The target is an acyl carrier protein from Caulobacterales.

Target sequence: MAQMIPSDDELFDVISKEALIDRATLTREANLEDLGIASLDVISVLFEVEERYGIVVEAEELSDCKTLGELMDKLKDRAQAAASV

Starting binder sequence: SISPEEREAIEREMRPVLEEIIEYIIREVKDPKALEIVRRAQEKLRGGRSSLRSTLYILKLVLDKDPEIARALADRVREAEDLVDRLSQ

Predicted structure:
Amino acid sequence: MAQMIPSDDELFDVISKEALIDRATLTREANLEDLGIASLDVISVLFEVEERYGIVVEAEELSDCKTLGELMDKLKDRAQAAASV
Amino acid sequence: SISPEEREAIEREMRPVLEEIIEYIIREVKDPKALEIVRRAQEKLRGGRSSLRSTLYILKLVLDKDPEIARALADRVREAEDLVDRLSQ
Repeated sequence: MAQMIPSDDELFDVISKEALIDRATLTREANLEDLGIASLDVISVLFEVEERYGIVVEAEELSDCKTLGELMDKLKDRAQAAASV
Repeated sequence: SISPEEREAIEREMRPVLEEIIEYIIREVKDPKALEIVRRAQEKLRGGRSSLRSTLYILKLVLDKDPEIARALADRVREAEDLVDRLSQ
């Protein structure tokens, strides 16, 4: 089955599970540091998203994300690129 | 810019360095989250699903949280960093 672009809701679910953050606190505008999302949590999210959606992202590309929306947009952009191939 | 042959030679040199770093961390790290991440990174590296550069980046994030292990691996990490720098040319 071809993997499609994850929705914001799907990404919120993965992030909540991998970072152990209350789903209700997740918004695109939320600051990763304020949410308590550590660098290793971001890596955990990357690994899960790669496995579920076939996204190919070099982990260091995520290092300068400050908000949850920035992280999610990078993951969605890479899913879009992979789907277009 | 490096040739495909040069790239392959650098990658062939770098892989055992990364495996040494990984094996040391797996033996020494106490944080279960870090251990899981390194094991998944190792699996992806061995399966050809992760670049050597991305693997080193992830390992350095783990080492940032453990200064004792980072000090023990400093020479190996520097060696891997030098190899990554050559891949970037």

All structures and binding outcomes described here were computed, not measured.

## Step 1: I37L/A41I/S51N

Binder I37 lay against target L40, A41 grazed target F47, and S51 hydrogen-bonded to target E58. The triple mutation was predicted to worsen binding. L37 and I41 both met F47, but binder I58 lost it, and hydrogen bonds to target E58 and A59 disappeared. The added bulk may have displaced the binder's third helix, though no mutation was isolated.

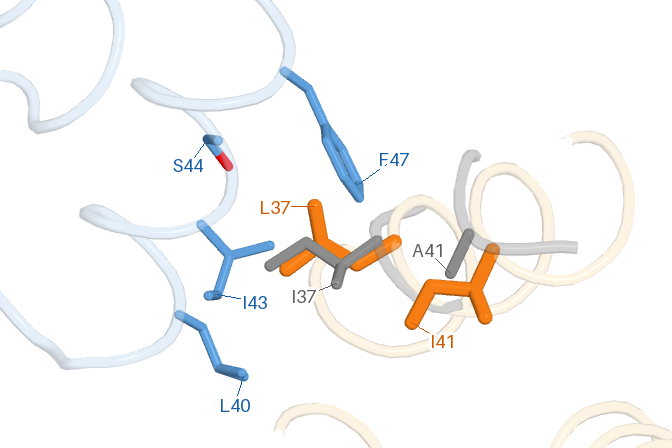
I37L and A41I beside target L40, I43, S44 and F47, with old side chains gray, new ones orange and target residues blue. Only one of the repeated predictions is pictured each time, with dashes for its possible hydrogen bonds; the description keeps to bonds found in a majority of the models.

## Step 2: S50I

Binder S50, in a loop, had no steady target contact. S50I was a predicted gain in affinity and became the running best. The isoleucine reached target F47, plausibly covering more of its nonpolar ring. Binder K33 also gained a hydrogen bond to target S44, and R53 a salt bridge to target E60.

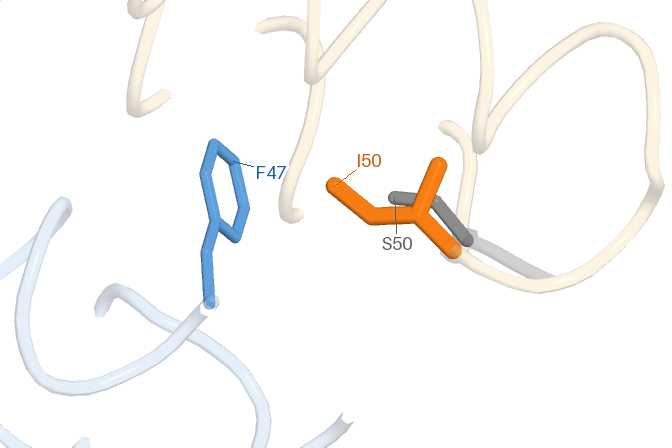
S50I beside target F47.

## Step 3: A41L

Binder A41, in the second helix, only brushed target F47. With A41L in place, the binder roughly matched the running best in predicted binding. Leucine met the ring while binder I50 lost it, so one nonpolar contact may simply have replaced another.

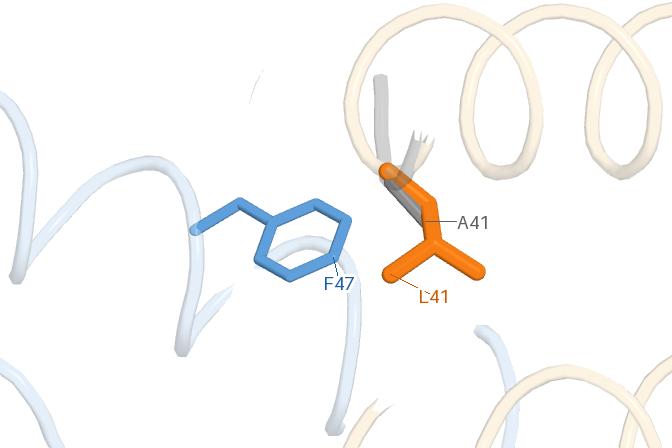
A41L beside target F47.

## Step 4: V84N

Binder V84 sat in the fourth helix, clear of the target. The V84N variant and the running best were predicted to bind about equally. Asparagine made no contact either, which probably explains the indifference.

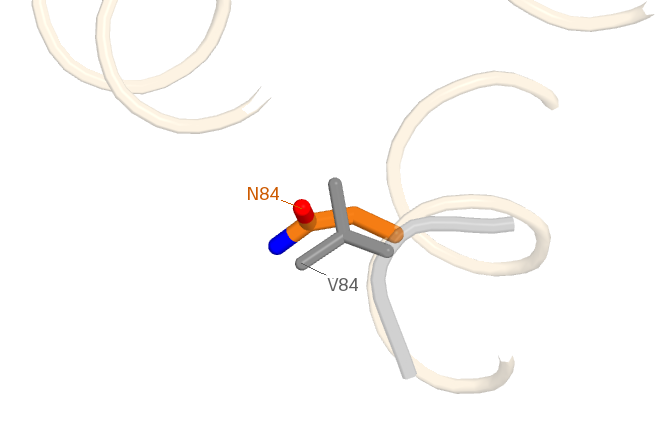
V84N, with no target residue close enough to draw.

## Step 5: I58M

Binder I58, in the third helix, rested against target I43, F47 and A59. The I58M variant was expected to bind far less strongly. Methionine kept I43 and F47 but lost A59, and hydrogen bonds from binder S51 and S54 to target E58 and A59 broke. Isoleucine's branched shape apparently mattered, beyond its being nonpolar.

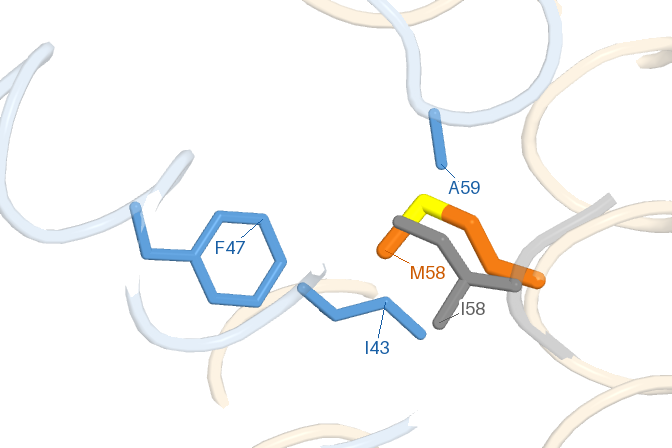
I58M beside target I43, F47 and A59.

## Step 6: E8A/A41L/K44F

Binder E8 made no contact and A41 grazed target F47, while K44 lay along that ring and formed salt bridges with target E50 and E51. Together, the mutations worsened predicted binding. F44 touched F47 and E50 but could not pair with the acids, and L41 again took over F47 from binder I50. Since A41L alone had been neutral, the lost charge was the likeliest cause, though it was not isolated.

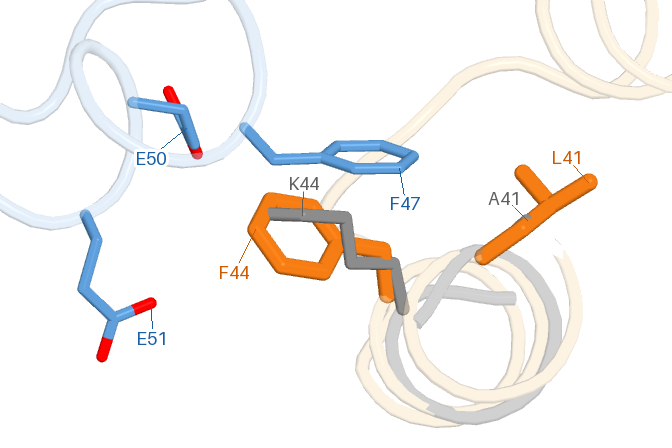
K44F and A41L beside target F47, E50 and E51.

## Step 7: I37F/S54V/L61D

Binder I37 touched target L40, I43 and S44, S54 hydrogen-bonded to target E58 and the A59 backbone, and L61 lay against target S39 and I43. The prediction was a large loss in affinity. No reliable bound arrangement emerged. Crowding by phenylalanine, loss of the serine hydroxyl or a charge beside nonpolar I43 could each have contributed.

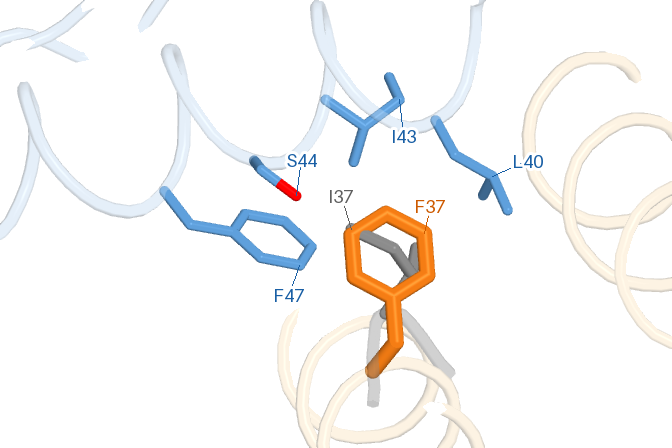
I37F beside target L40, I43, S44 and F47.

## Step 8: K33V

Binder K33, in the second helix, formed a salt bridge with target D41, hydrogen-bonded to S44 and the E18 backbone, and touched L40. With K33V in place, the modelled binder underperformed the running best. Valine held none of these contacts, presumably lacking both the reach and the charge.

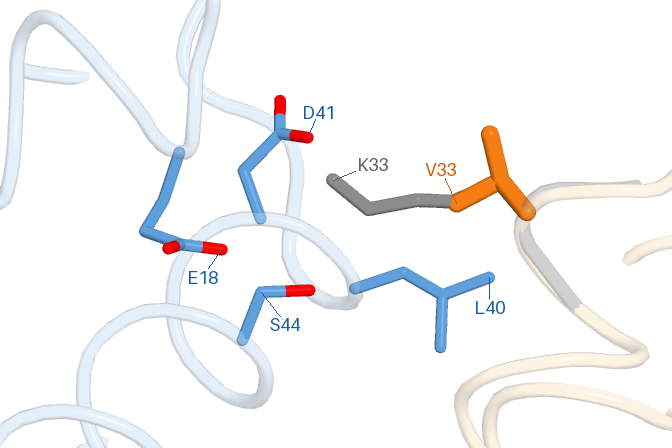
K33V beside target E18, L40, D41 and S44.

## Step 9: L61F

Binder L61, in the third helix, nestled against target S39 and I43. Against the running best, the L61F variant was predicted to bind much more weakly. Phenylalanine kept both partners, while binder I50 lost target F47. The ring may have fitted poorly, but the contacts hardly explained so large a drop.

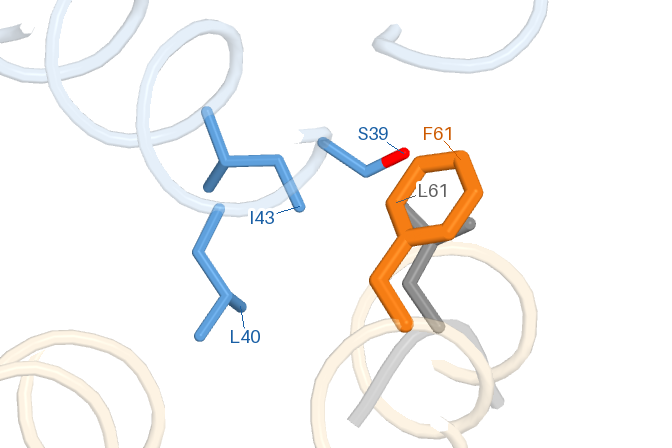
L61F beside target S39, L40 and I43.

## Step 10: I37V/G47A/L87A

Binder I37 touched target L40, I43 and S44, whereas G47 and L87 had no steady partners. This variant was expected to bind more strongly and became the running best. V37 kept L40 and I43, binder A41 settled against target F47, and neither new alanine made contact. The smaller valine may have allowed a closer fit, or alanine may have steadied the helix in place of glycine; the effects were not separated.

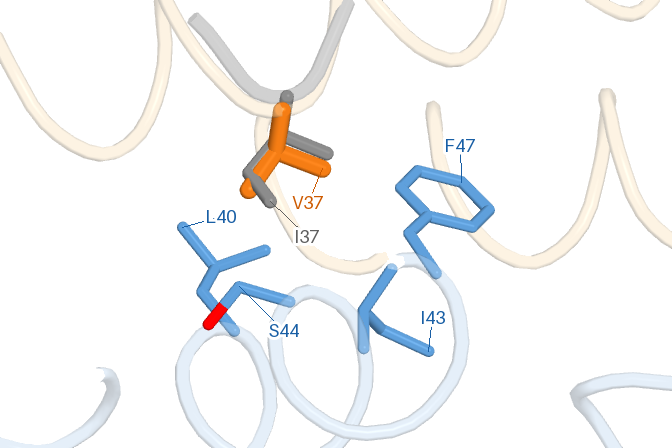
I37V beside target L40, I43, S44 and F47.

## Step 11: I25V/A41L/V62A

Binder I25 made no contact, A41 met target F47, and V62 met target L40. The combination left predicted binding essentially alone. V25 stayed clear of the target and L41 kept F47. A62 only skimmed L40, but binder K65 moved against it, perhaps compensating.

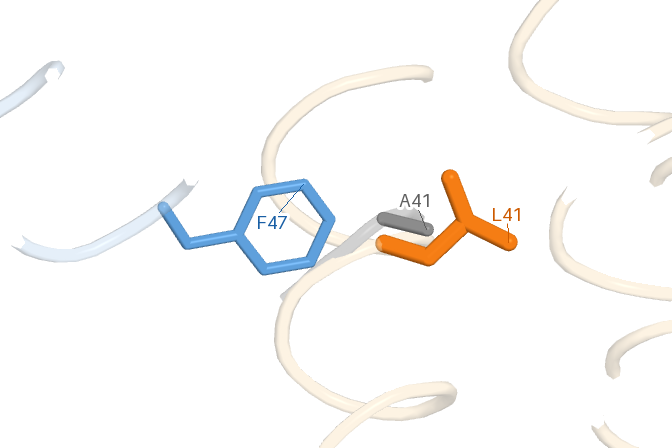
A41L beside target F47.

## Step 12: R12A

Binder R12, in the first helix, had no target partner. R12A made no real difference to computed affinity. Alanine had no partner either, suggesting that positive charge away from the interface added little, even against this acidic target.

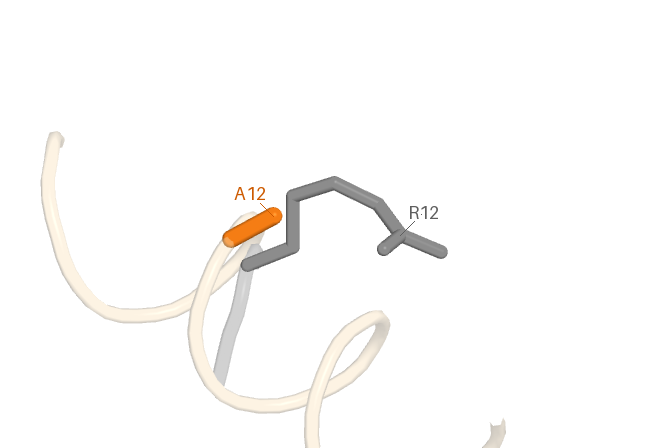
R12A, with no target residue close enough to draw.

## Step 13: V62A

Binder V62, in the third helix, leaned on target L40. With V62A alone in place, predicted binding stayed level with the running best. As in step 11, the contact faded and binder K65 reached L40, so the valine seemed dispensable.

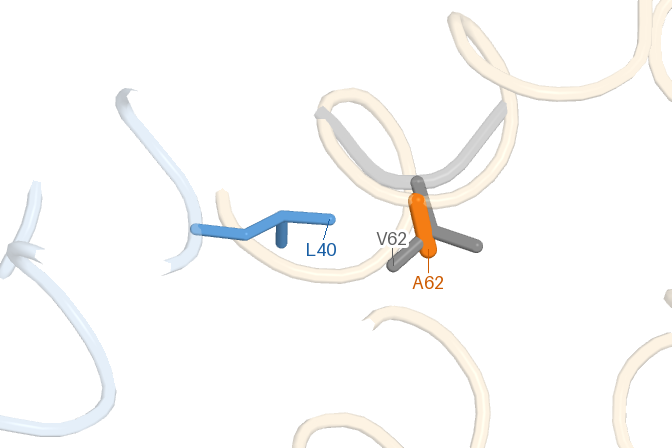
V62A beside target L40.

## Step 14: K65R

Binder K65, further along that helix, had no steady contact in the running best. The K65R variant was predicted to bind about the same. Arginine touched target L40 but formed no salt bridge, and this peripheral contact apparently counted for little.

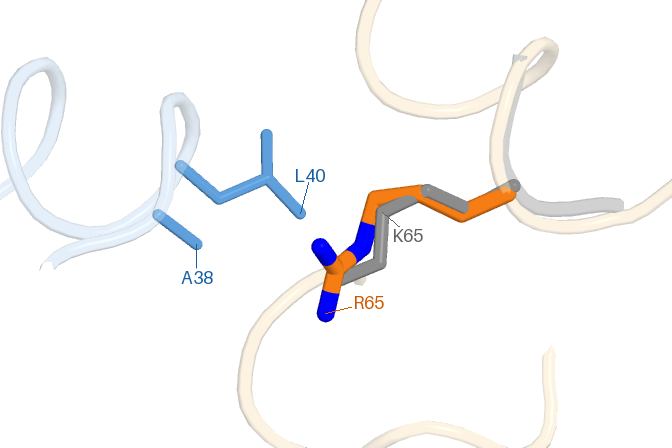
K65R beside target A38 and L40.

## Step 15: K33E/R49N/S54E

Binder K33 engaged target E18, L40, D41 and S44, R49 was free, and S54 hydrogen-bonded to target E58 and A59. The variant was expected to bind far less strongly. Its position on the target could not be reliably modelled. Glutamates facing target D41 and E58 would probably be repelled, though neither mutation was tested alone.

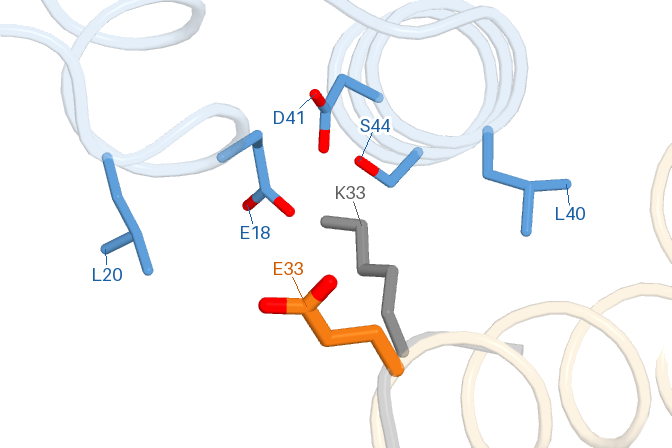
K33E, laid onto the earlier design's pose, beside target E18, L20, L40, D41 and S44.

## Step 16: R53N

Binder R53, in the third helix, formed a salt bridge with target E60. R53N left predicted binding much as it was. Asparagine only brushed target E58 and E60. The bridge may have been exposed to water, where charge pairs often contribute little.

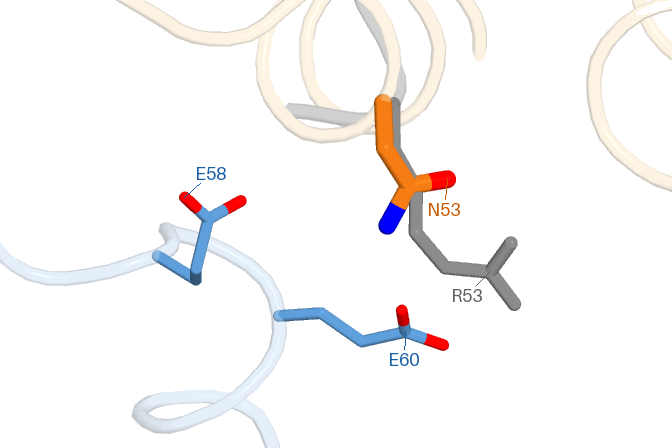
R53N beside target E58 and E60.

## Step 17: L61A

Binder L61 still rested against target S39 and I43. L61A brought a predicted loss in affinity. Alanine scarcely reached them, binder V37 lost target I43, and K33 lost its hydrogen bond to target S44. With phenylalanine also disfavored, the site seemed to need a side chain of about leucine's size.

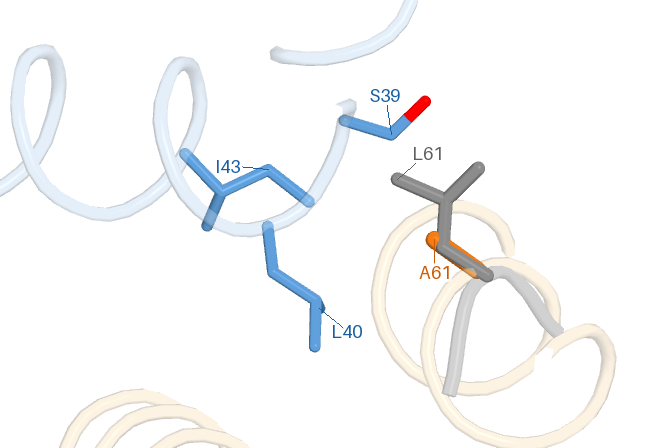
L61A beside target S39, L40 and I43.

## Step 18: A41L/L45F/R53K

Binder A41 touched target F47, L45 made no contact, and R53 paired with target E60. With all three mutations in place, the modelled binder performed on a par with the running best. K53 preserved the salt bridge and F45 found no partner. L41 held F47 while binder I50 lost it, probably the same even trade as in step 3.

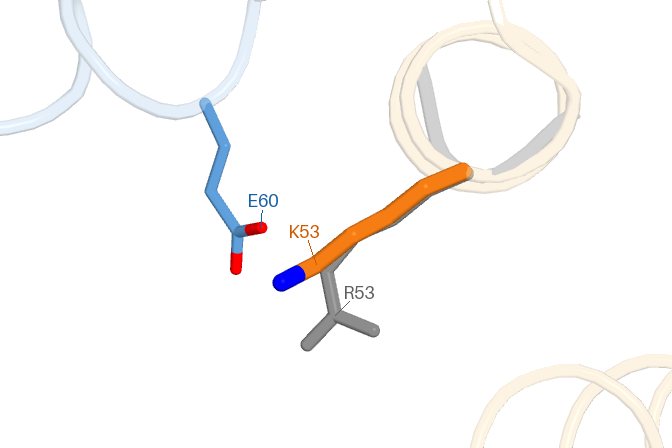
R53K beside target E60.

## Step 19: I58S

Binder I58 lay against target I43, F47 and A59. Compared with the running best, the I58S variant was predicted to bind far more weakly. Serine stayed near I43 and F47 but lost A59, and binder S51 lost its hydrogen bond to target E58, as with methionine. New salt bridges to target E51 and E58 did not compensate. A small polar group presumably filled this nonpolar site poorly.

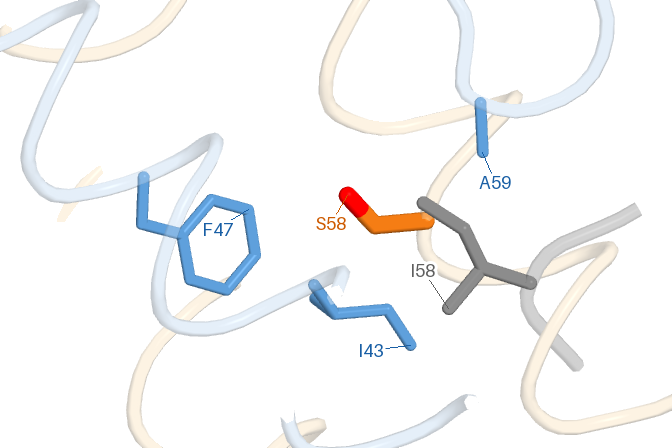
I58S beside target I43, F47 and A59.

## The final design

The best design was that of step 10, which carried S50I and I37V/G47A/L87A and was predicted to bind better than the starting binder.

Final binder sequence: SISPEEREAIEREMRPVLEEIIEYIIREVKDPKALEVVRRAQEKLRAGRISLRSTLYILKLVLDKDPEIARALADRVREAEDLVDRASQ

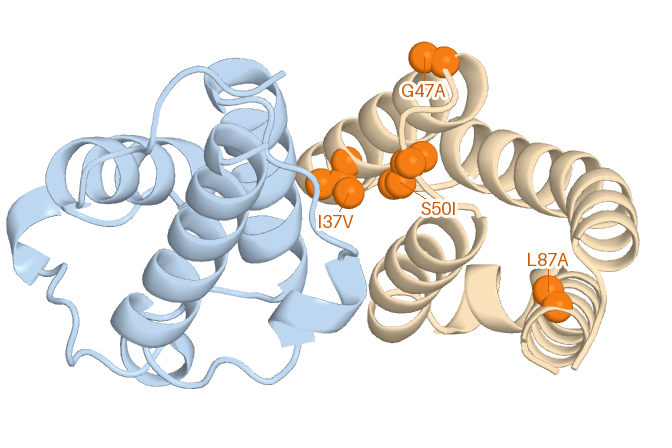
The final complex, with the target pale blue, the binder pale orange and side chains that differ from the start as orange spheres.

## What the target wants

The predictions favored a closely fitted nonpolar core over target L40, I43, F47 and A59. Binder position 58 preferred isoleucine to methionine or serine, and position 61 preferred leucine to anything larger or smaller that was tried. Isoleucine beat serine at 50, beside target F47, while 41 accepted alanine or leucine. Valine appeared suitable at 37, although that position was only changed alongside others.

Around this core, the predictions favored positive charges and hydrogen-bond donors. Binder K33 facing target D41 had the clearest support. Less direct evidence supported K44 near target E50, and serines at 51 and 54 beside target E58 and A59. Binder positions 53, 62 and 65 were tolerant, as were the remote 12 and 84.

The changes to avoid, on these predictions, were reshaping the side chains at 58 and 61, removing the lysine at 33 and, probably, placing acids opposite the target's own.